# Designing an antibody Fv against a DUF2489 protein

The target is a DUF2489 domain-containing protein from Xanthomonadaceae. Structures and binding changes here come from a computational model that rates predicted interfaces, and none is measured.

Target sequence: MTQHMSHEEYIQSVRTRVVEICSGILDGTFPVLEGCRLLSSLRWEAQVDQSDTDFDTFTAIDSETDALPIGEVRRNWDPEALQALEPEIRSATEWASSLALPACKAVVQRFGA

Starting design: VH: EVQLVQSGPELKKPGASVKVSCKASGYITKSFRMNWVRQAPGQGLEWMGWINTKNGFPTYADDFKGRFVFSLDTSVSTAYLQISSLKAEDTAVYYCERYLFKSNWGQGTLVTVSS VL: DIQVTQSPSSLSASVGDRVTITCITSTDVFKAVNWYQQKPGKVPKLLISGASNLQPGVPSRFSGSGSGTDFTLTISSLQPEDVATYYCLQIVQTPYTFGQGTKVEIK

Predicted starting complex, target first:
């Protein structure tokens, strides 16, 4: 028998997902650009305040990098075009890590403690 | 590539108001943050805050809470800085700057406040 | 607020000299430090993002290093066109804070 999830249970499930993504970014097991994109998309469902600077950071990273092919969309790209973009993707990943790691640490402390 | 074009220089008297514009070209509604930076004559750079270009929510450094108001008109891709009750110490160049990875600076707007 | 202390405030060096500018933060900022160049009468320009990532079009004589609280901008061989004021900026926590600047001149 499947029960409907309560509103609070749903929000908590989203916040657990947020902690999992952030923890994966922190330990290097989750790609930082894809992770920031997911975190940005989860902001409202996690009921994060619009003044939250950590989620603003994830959204800023997503916005700065949204033209780059990351994750599953790469399958739809010409391999030579992907190869030409790899230096930019690598540079963006390094830049994004410098901002995302402190933000992820703060989020895990707030949500997962 | 986004280019930022700011409004021209302003000469104002103390107590007046000024509104500086920063128009983004290249149709970028996705510049998530538009920073504002002040530089008084002969001085260093000072971060004033930013406006979130998706929802219009501003964040201010403490020294700029009050008389300084950031705003956005997405229909013309323009960010604004309004300074009310101008003081002589507000004399500075005011820059808008697109967020840091793909950093682009406006040309700056000199605001001179003199009696 | 995170305080950012830049040193030296000014320096004068000969063409070809190695120049080092330091930036020290009051708390751990990871690698979230940018370096900016402002030539006389010009707008600021981002040189280095994330402590060490050289921006496109910036000459390879510029480099950045550091993590935590201690950061360095290095010009391996100073050129006449490098006359400028250099700023570091921490971007880990609002309010973002600039160092006070380092004015670099040619002897």
């Amino acid at each position: 028998m499947t029960q409907h999830m309560s509103h609070e249970e749903y929000i908590q499930s989203v916040r657990t997902r947020v902690v999992e993504i952030c923890s994966g970014i922190l330990d290097g097991t989750f790609p930082v650009l894809e992770g920031c994109r997911l975190l940005s998309s989860l902001r409202w469902e996690a009921q994060v305040d619009q003044s939250d600077t950590d989620f603003d950071t994830f959204t800023a990273i997503d916005s700065e990098t949204d033209a780059l092919p990351i994750g599953e969309v790469r399958r739809n790209w010409d391999p030579e075009a992907l190869q030409a973009l790899e230096p930019e993707i690598r540079s963006a990943t390094e830049w994004a890590s410098s901002l995302a790691l402190p933000a992820c640490k703060a989020v895990v402390q707030r949500f997962g403690a | 590539e986004v280019q930022l074009v700011q409004s021209g220089p302003e000469l104002k008297k103390p107590g007046a108001s000024v509104k500086v514009s920063c128009k983004a070209s290249g149709y970028i509604t996705k510049s998530f943050r538009m920073n504002w930076v002040r530089q008084a004559p002969g001085q260093g750079l000072e971060w004033m805050g930013w406006i979130n270009t998706k929802n219009g929510f501003p964040t201010y450094a403490d020294d700029f809470k009050g008389r300084f108001v950031f705003s956005l008109d997405t229909s013309v891709s323009t960010a604004y800085l309004q300074i009310s009750s101008l003081k002589a110490e507000d004399t500075a160049v005011y820059y808008c700057e697109r967020y840091l990875f793909k950093s682009n600076w406006g040309q700056g707007t000199l605001v001179t406040v003199s009696s | 607020d995170i305080q950012v202390t830049q040193s030296p405030s000014s320096l004068s060096a000969s063409v070809g000299d190695r120049v080092t500018i330091t930036c020290i933060t009051s708390t751990d900022v990871f690698k979230a430090v940018n370096w900016y160049q402002q030539k006389p009468g010009k707008v600021p320009k981002l040189l280095i993002s994330g402590a060490s990532n050289l921006q496109p079009g910036v000459p390879s004589r510029f480099s950045g290093s550091g993590s935590g609280t201690d950061f360095t901008l290095t010009i391996s061989s100073l050129q006449p066109e490098d006359v400028a004021t250099y700023y570091c900026l921490q971007i880990v926590q609002t309010p973002y804070t600039f160092g006070q600047g380092t004015k670099v001149e040619i002897k």

Numbering is sequential along each chain. Binder residues are marked VH or VL, and unmarked residues are the target's. Each design is compared with the parent, the best design so far.

The starting Fv sits on a largely helical surface. VH K30 and VH R98 form salt bridges with D66 and E64, while VH F32 lies against D56, T59 and A60. VH Y99 and VH F101 meet W95, and VL F30 and VL V92 rest on P102.

## 1. What does VH S31A + VH F32V + VH K102R + VL G50E do?

It is predicted to impair binding. No reliable pose emerges, so the cause is uncertain. Only VH F32 had substantial contacts, and the smaller valine may cover D56, T59 and A60 less well.

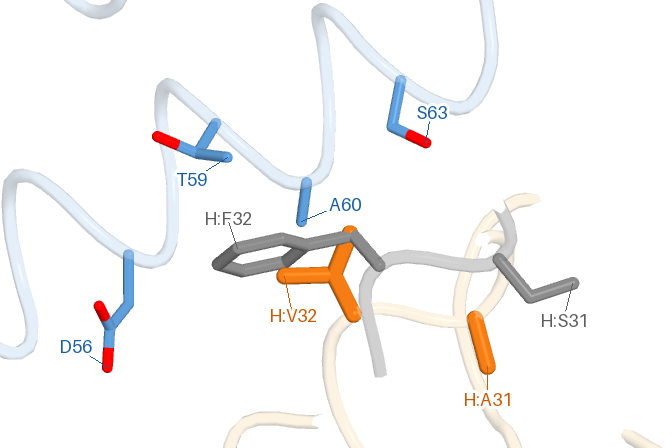
VH F32V and VH S31A beside D56, T59, A60 and S63, with old side chains gray, new ones orange and target residues blue. Each close-up shows one of several predicted models, with close polar atoms joined by dashes; the text goes by what most predictions agree on, which may be fewer bonds.

## 2. How does VH F32W + VH N55V + VH R98F + VH Y99I fare?

This design is less likely to bind, by the model, which cannot place it with confidence. Phenylalanine cannot keep the VH R98 salt bridge to E64, and two aromatic contact residues also change, so blame cannot be assigned.

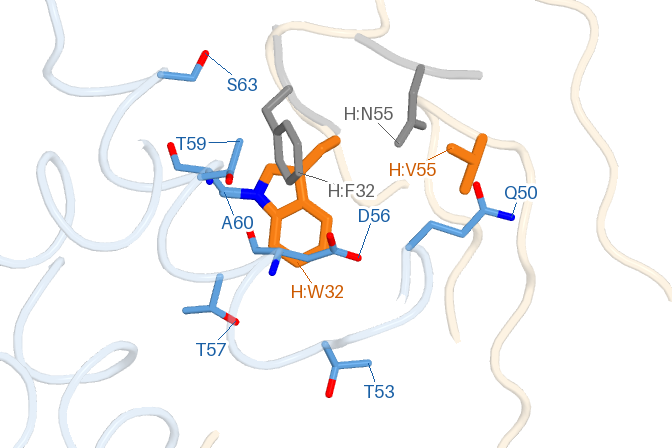
VH F32W and VH N55V with Q50, D56, T59 and A60.

## 3. What comes of VH T29S + VH F57Y?

The pair is expected to reduce affinity. VH T29 had no stable contact, and VH F57, which lay against Q50 and S51, only gains a hydroxyl. The pose becomes uncertain, for reasons these contacts do not reveal.

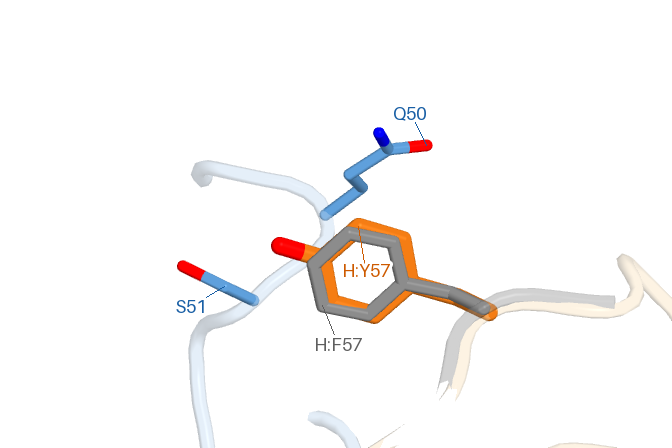
VH F57Y, overlaid on the parent's pose, near Q50 and S51.

## 4. What about VH L100S + VH F101Y?

These substitutions are predicted to improve binding, and the design becomes the parent. VH L100 only grazed E64, whereas serine settles against E64 and W95. VH Y101 keeps the ring contacts with A92 and W95, trades S91 for T65 and E88, and hydrogen-bonds to E88.

Hydroxyls plausibly suit this acidic border of a hydrophobic patch, though neither substitution is tested alone. Elsewhere, VH Y99 gains a hydrogen bond to W95 and VH K30 loses one to S63.

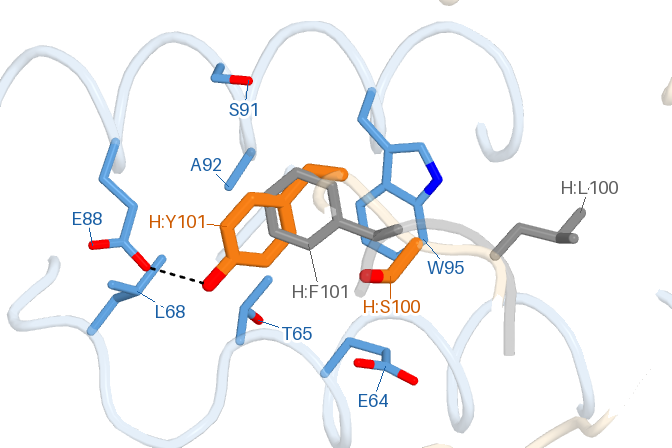
VH F101Y and VH L100S among E64, T65, E88, A92 and W95.

## 5. What follows from VH R33S + VL N53Y?

The combination is predicted to be harmful. VH 33 loses its faint contacts with T53, D56 and T57. VL Y53 keeps the asparagine's contact with E94 and adds a hydrogen bond to S91, so the contacts offer no clear explanation.

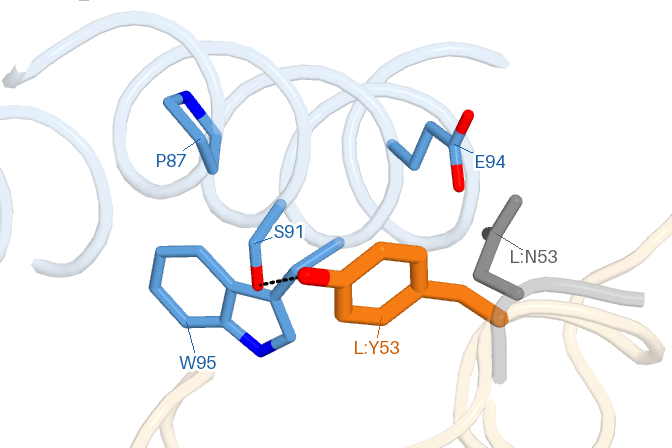
VL N53Y next to S91, E94 and W95.

## 6. How does VH R33L + VH K54E + VH F57Y + VL Q93R compare?

It is expected to enhance affinity greatly and becomes the parent. Where arginine made only glancing contacts, VH L33 fits against D56 and A60, and VH W50 now hydrogen-bonds to D56. A compact hydrophobic side chain may let this helix sit closer.

VH Y57 restores contact with Q50 and S51, which the phenylalanine had lost. VH E54 just brushes T59, and VL R93 has no stable partner here. The credit belongs to the set.

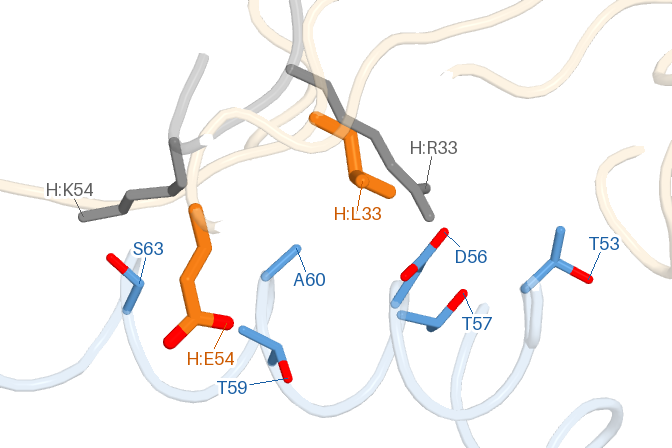
VH R33L and VH K54E facing D56, T59 and A60.

## 7. What is the effect of VL V92A?

The design is more likely to bind, by the model, and is carried forward. Alanine touches P102 as valine did, while VL F30 gains L101 and VL N53 hydrogen-bonds to the side chain and backbone of S91. The smaller residue may let VL settle more snugly.

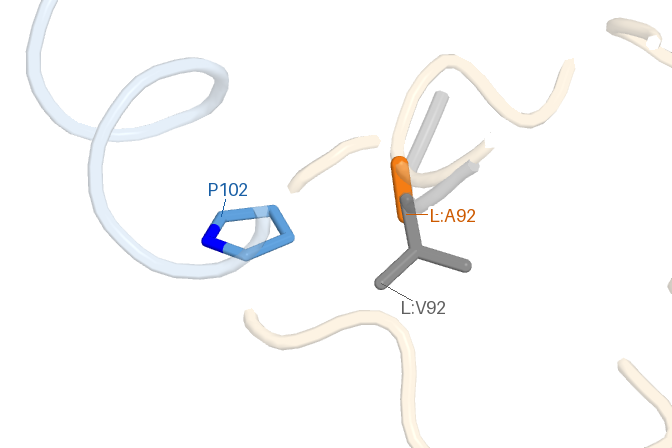
VL V92A against P102.

## 8. What happens with VH S31N + VL K31I?

The pair is predicted to be harmless but no better, so the parent stays. VH 31 keeps its hydrogen bond to S63, which uses the binder's backbone and so probably depends little on the side chain. VL I31 meets S98 more fully than lysine did, without evident benefit.

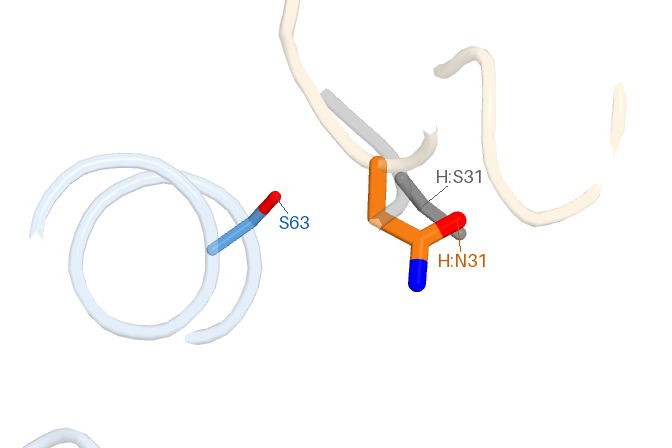
VH S31N beside S63.

## 9. What does VH T59R + VH Y101M + VL A32L + VL Y96K bring?

A large reduction in affinity is expected, and no dependable pose remains. Methionine cannot reproduce the VH Y101 hydrogen bond to E88. Arginine may crowd T53, which VH T59 touched, and VL K96 may bring a charge near L99. Any of these could contribute.

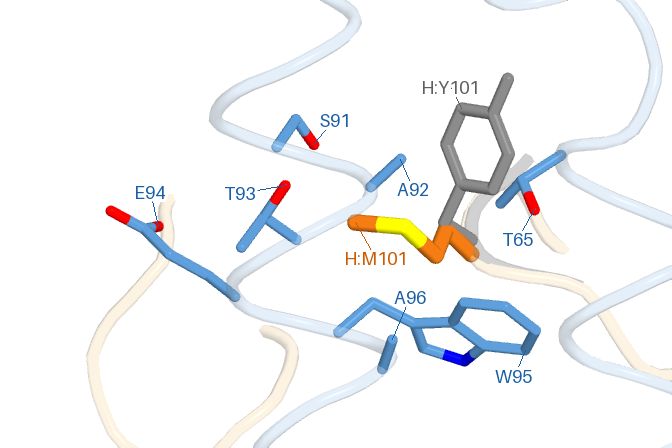
VH Y101M, overlaid on the parent's pose, near T65, S91, A92 and W95.

## 10. Where does VH W50N + VH E54I + VH Y101L + VL A92M lead?

By the model, this design is far less likely to bind. VH N50 loses the tryptophan's hold on T53 and D56, and neighboring contacts with that helix go too. VH L101 keeps A92 and W95 but gives up E64 and E88, while VL M92 still touches P102. Losing hydrogen bonds to both D56 and E88 is a plausible cause.

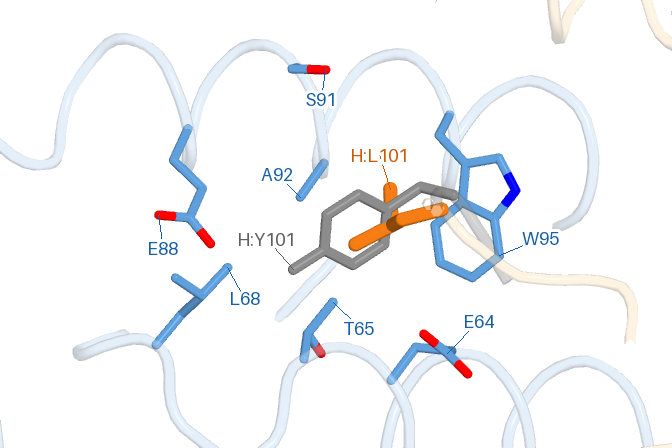
VH Y101L with E64, E88, A92 and W95.

## 11. How does VH K30N + VH S100N turn out?

Predicted binding is essentially unchanged, and the parent is kept. VH N30 bonds to the backbone of S63, which lysine only skimmed. VH N100 preserves the hydrogen bond that serine makes to E64 in the parent, suggesting that either small polar residue serves.

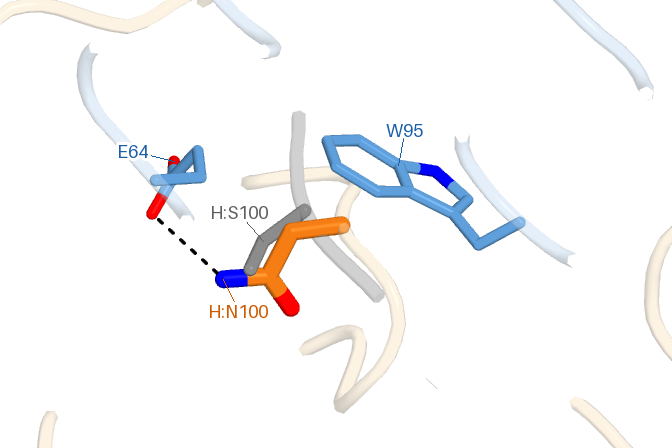
VH S100N alongside E64 and W95.

## 12. What results from VH R98Y + VL A92F?

These substitutions are predicted to impair binding. VH Y98 replaces the salt bridge to E64 with a neutral hydrogen bond. VL F92 still touches P102, but VL F30 no longer does, and VH Y99 loses W95. Lost charge pairing, added bulk or both may be responsible.

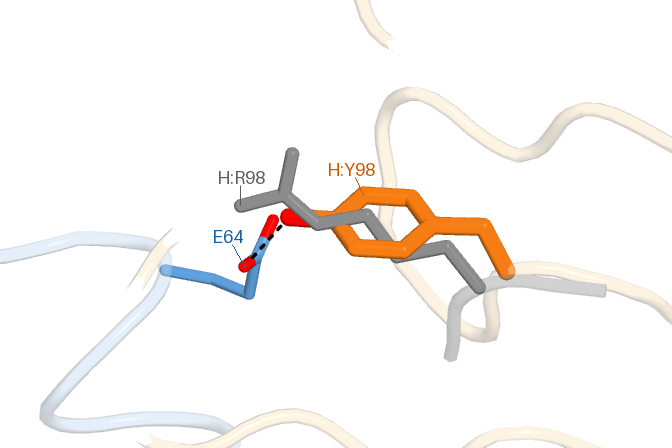
VH R98Y facing E64.

## 13. What does VL N53H do?

It is predicted to be neutral and is not adopted. Histidine keeps one hydrogen bond to S91, drops the one to its backbone and adds contact with E94. These changes may roughly cancel.

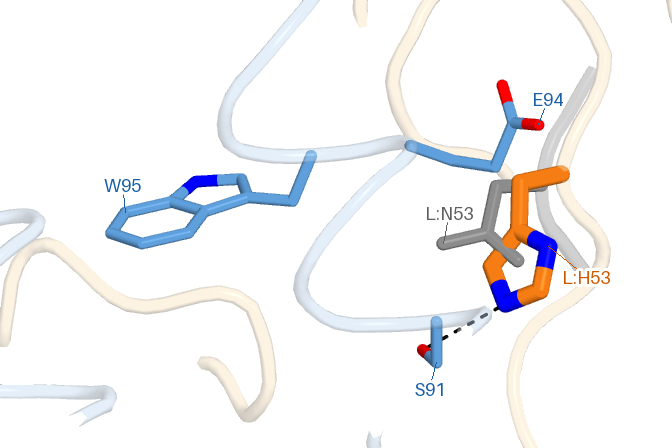
VL N53H near S91, E94 and W95.

## 14. What about VH L33F + VL Y96K?

The pair is predicted to be very harmful. VH F33 adds T59 to the leucine's contacts, but VH W50 loses T53 and D56, perhaps displaced by the ring. VL K96 also loses the tyrosine's light contacts with T57 and L99. That lysine appears in design 9 too, so it may share the blame.

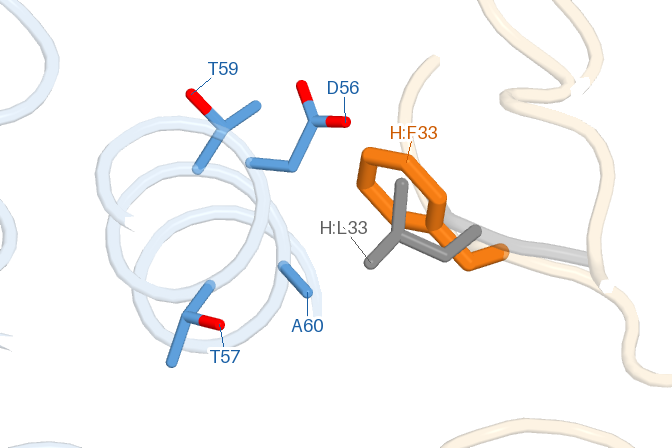
VH L33F against D56, T59 and A60.

## 15. How does VH Y57W + VH Y99N fare?

The design is about as likely to bind as the parent, by the model, and does not replace it. VH W57 keeps Q50 and S51. VH N99 largely gives up the tyrosine's packing on A60, W95 and L99, though new contacts from VH K30 to S63 and VH F32 to E64 may compensate.

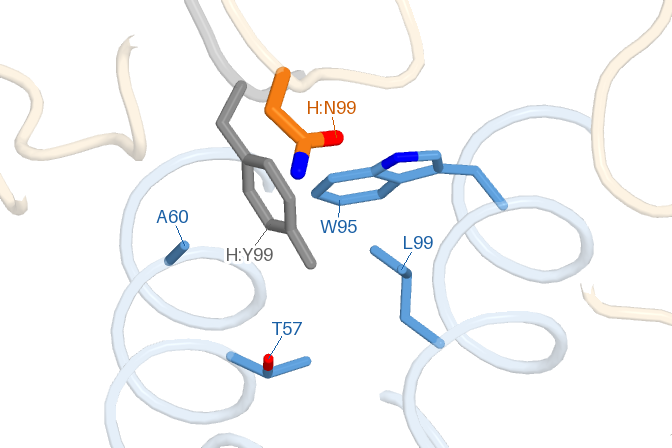
VH Y99N near A60, W95 and L99.

## Which design comes out best?

Design 7 does, with a confidently modelled interface and far better predicted binding than the start. It carries VH R33L + VH K54E + VH F57Y + VH L100S + VH F101Y + VL V92A + VL Q93R. In this complex VL R93 forms a salt bridge with D54, although it also lies near the like-charged R110.

Final design: VH: EVQLVQSGPELKKPGASVKVSCKASGYITKSFLMNWVRQAPGQGLEWMGWINTENGYPTYADDFKGRFVFSLDTSVSTAYLQISSLKAEDTAVYYCERYSYKSNWGQGTLVTVSS VL: DIQVTQSPSSLSASVGDRVTITCITSTDVFKAVNWYQQKPGKVPKLLISGASNLQPGVPSRFSGSGSGTDFTLTISSLQPEDVATYYCLQIARTPYTFGQGTKVEIK

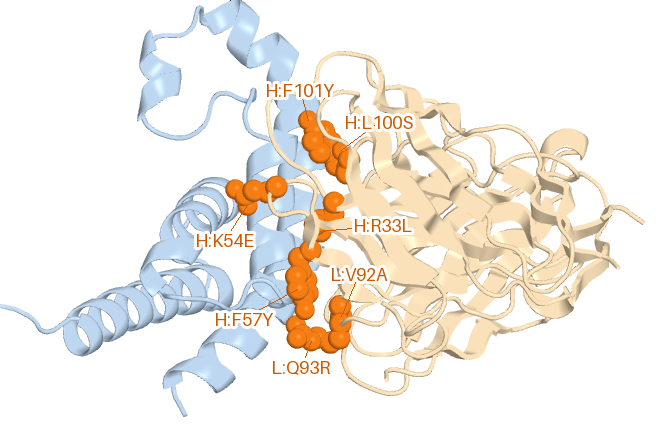
The final complex, with the target pale blue, the binder pale orange and side chains that differ from the start as orange spheres.

## What does this target want from a binder?

The predictions favor hydrophobic packing bordered by hydrogen bonds and salt bridges to the target's acidic residues. Around T53, D56 and A60, that means a compact leucine at VH 33 with tryptophan at VH 50. E64 is served by VH R98 and a small polar residue at VH 100. Tyrosine at VH 101 both covers W95 and bonds to E88.

Against P102, the model prefers alanine at VL 92, the only gain traced to a single substitution. It tolerates asparagine or histidine at VL 53, and tyrosine or tryptophan at VH 57.

The predictions argue against bulky residues at VH 33 and VL 92, lysine at VL 96, and replacing VH W50, VH R98 or VH Y101. Each of these warnings rests on designs with several substitutions, so individual costs remain uncertain.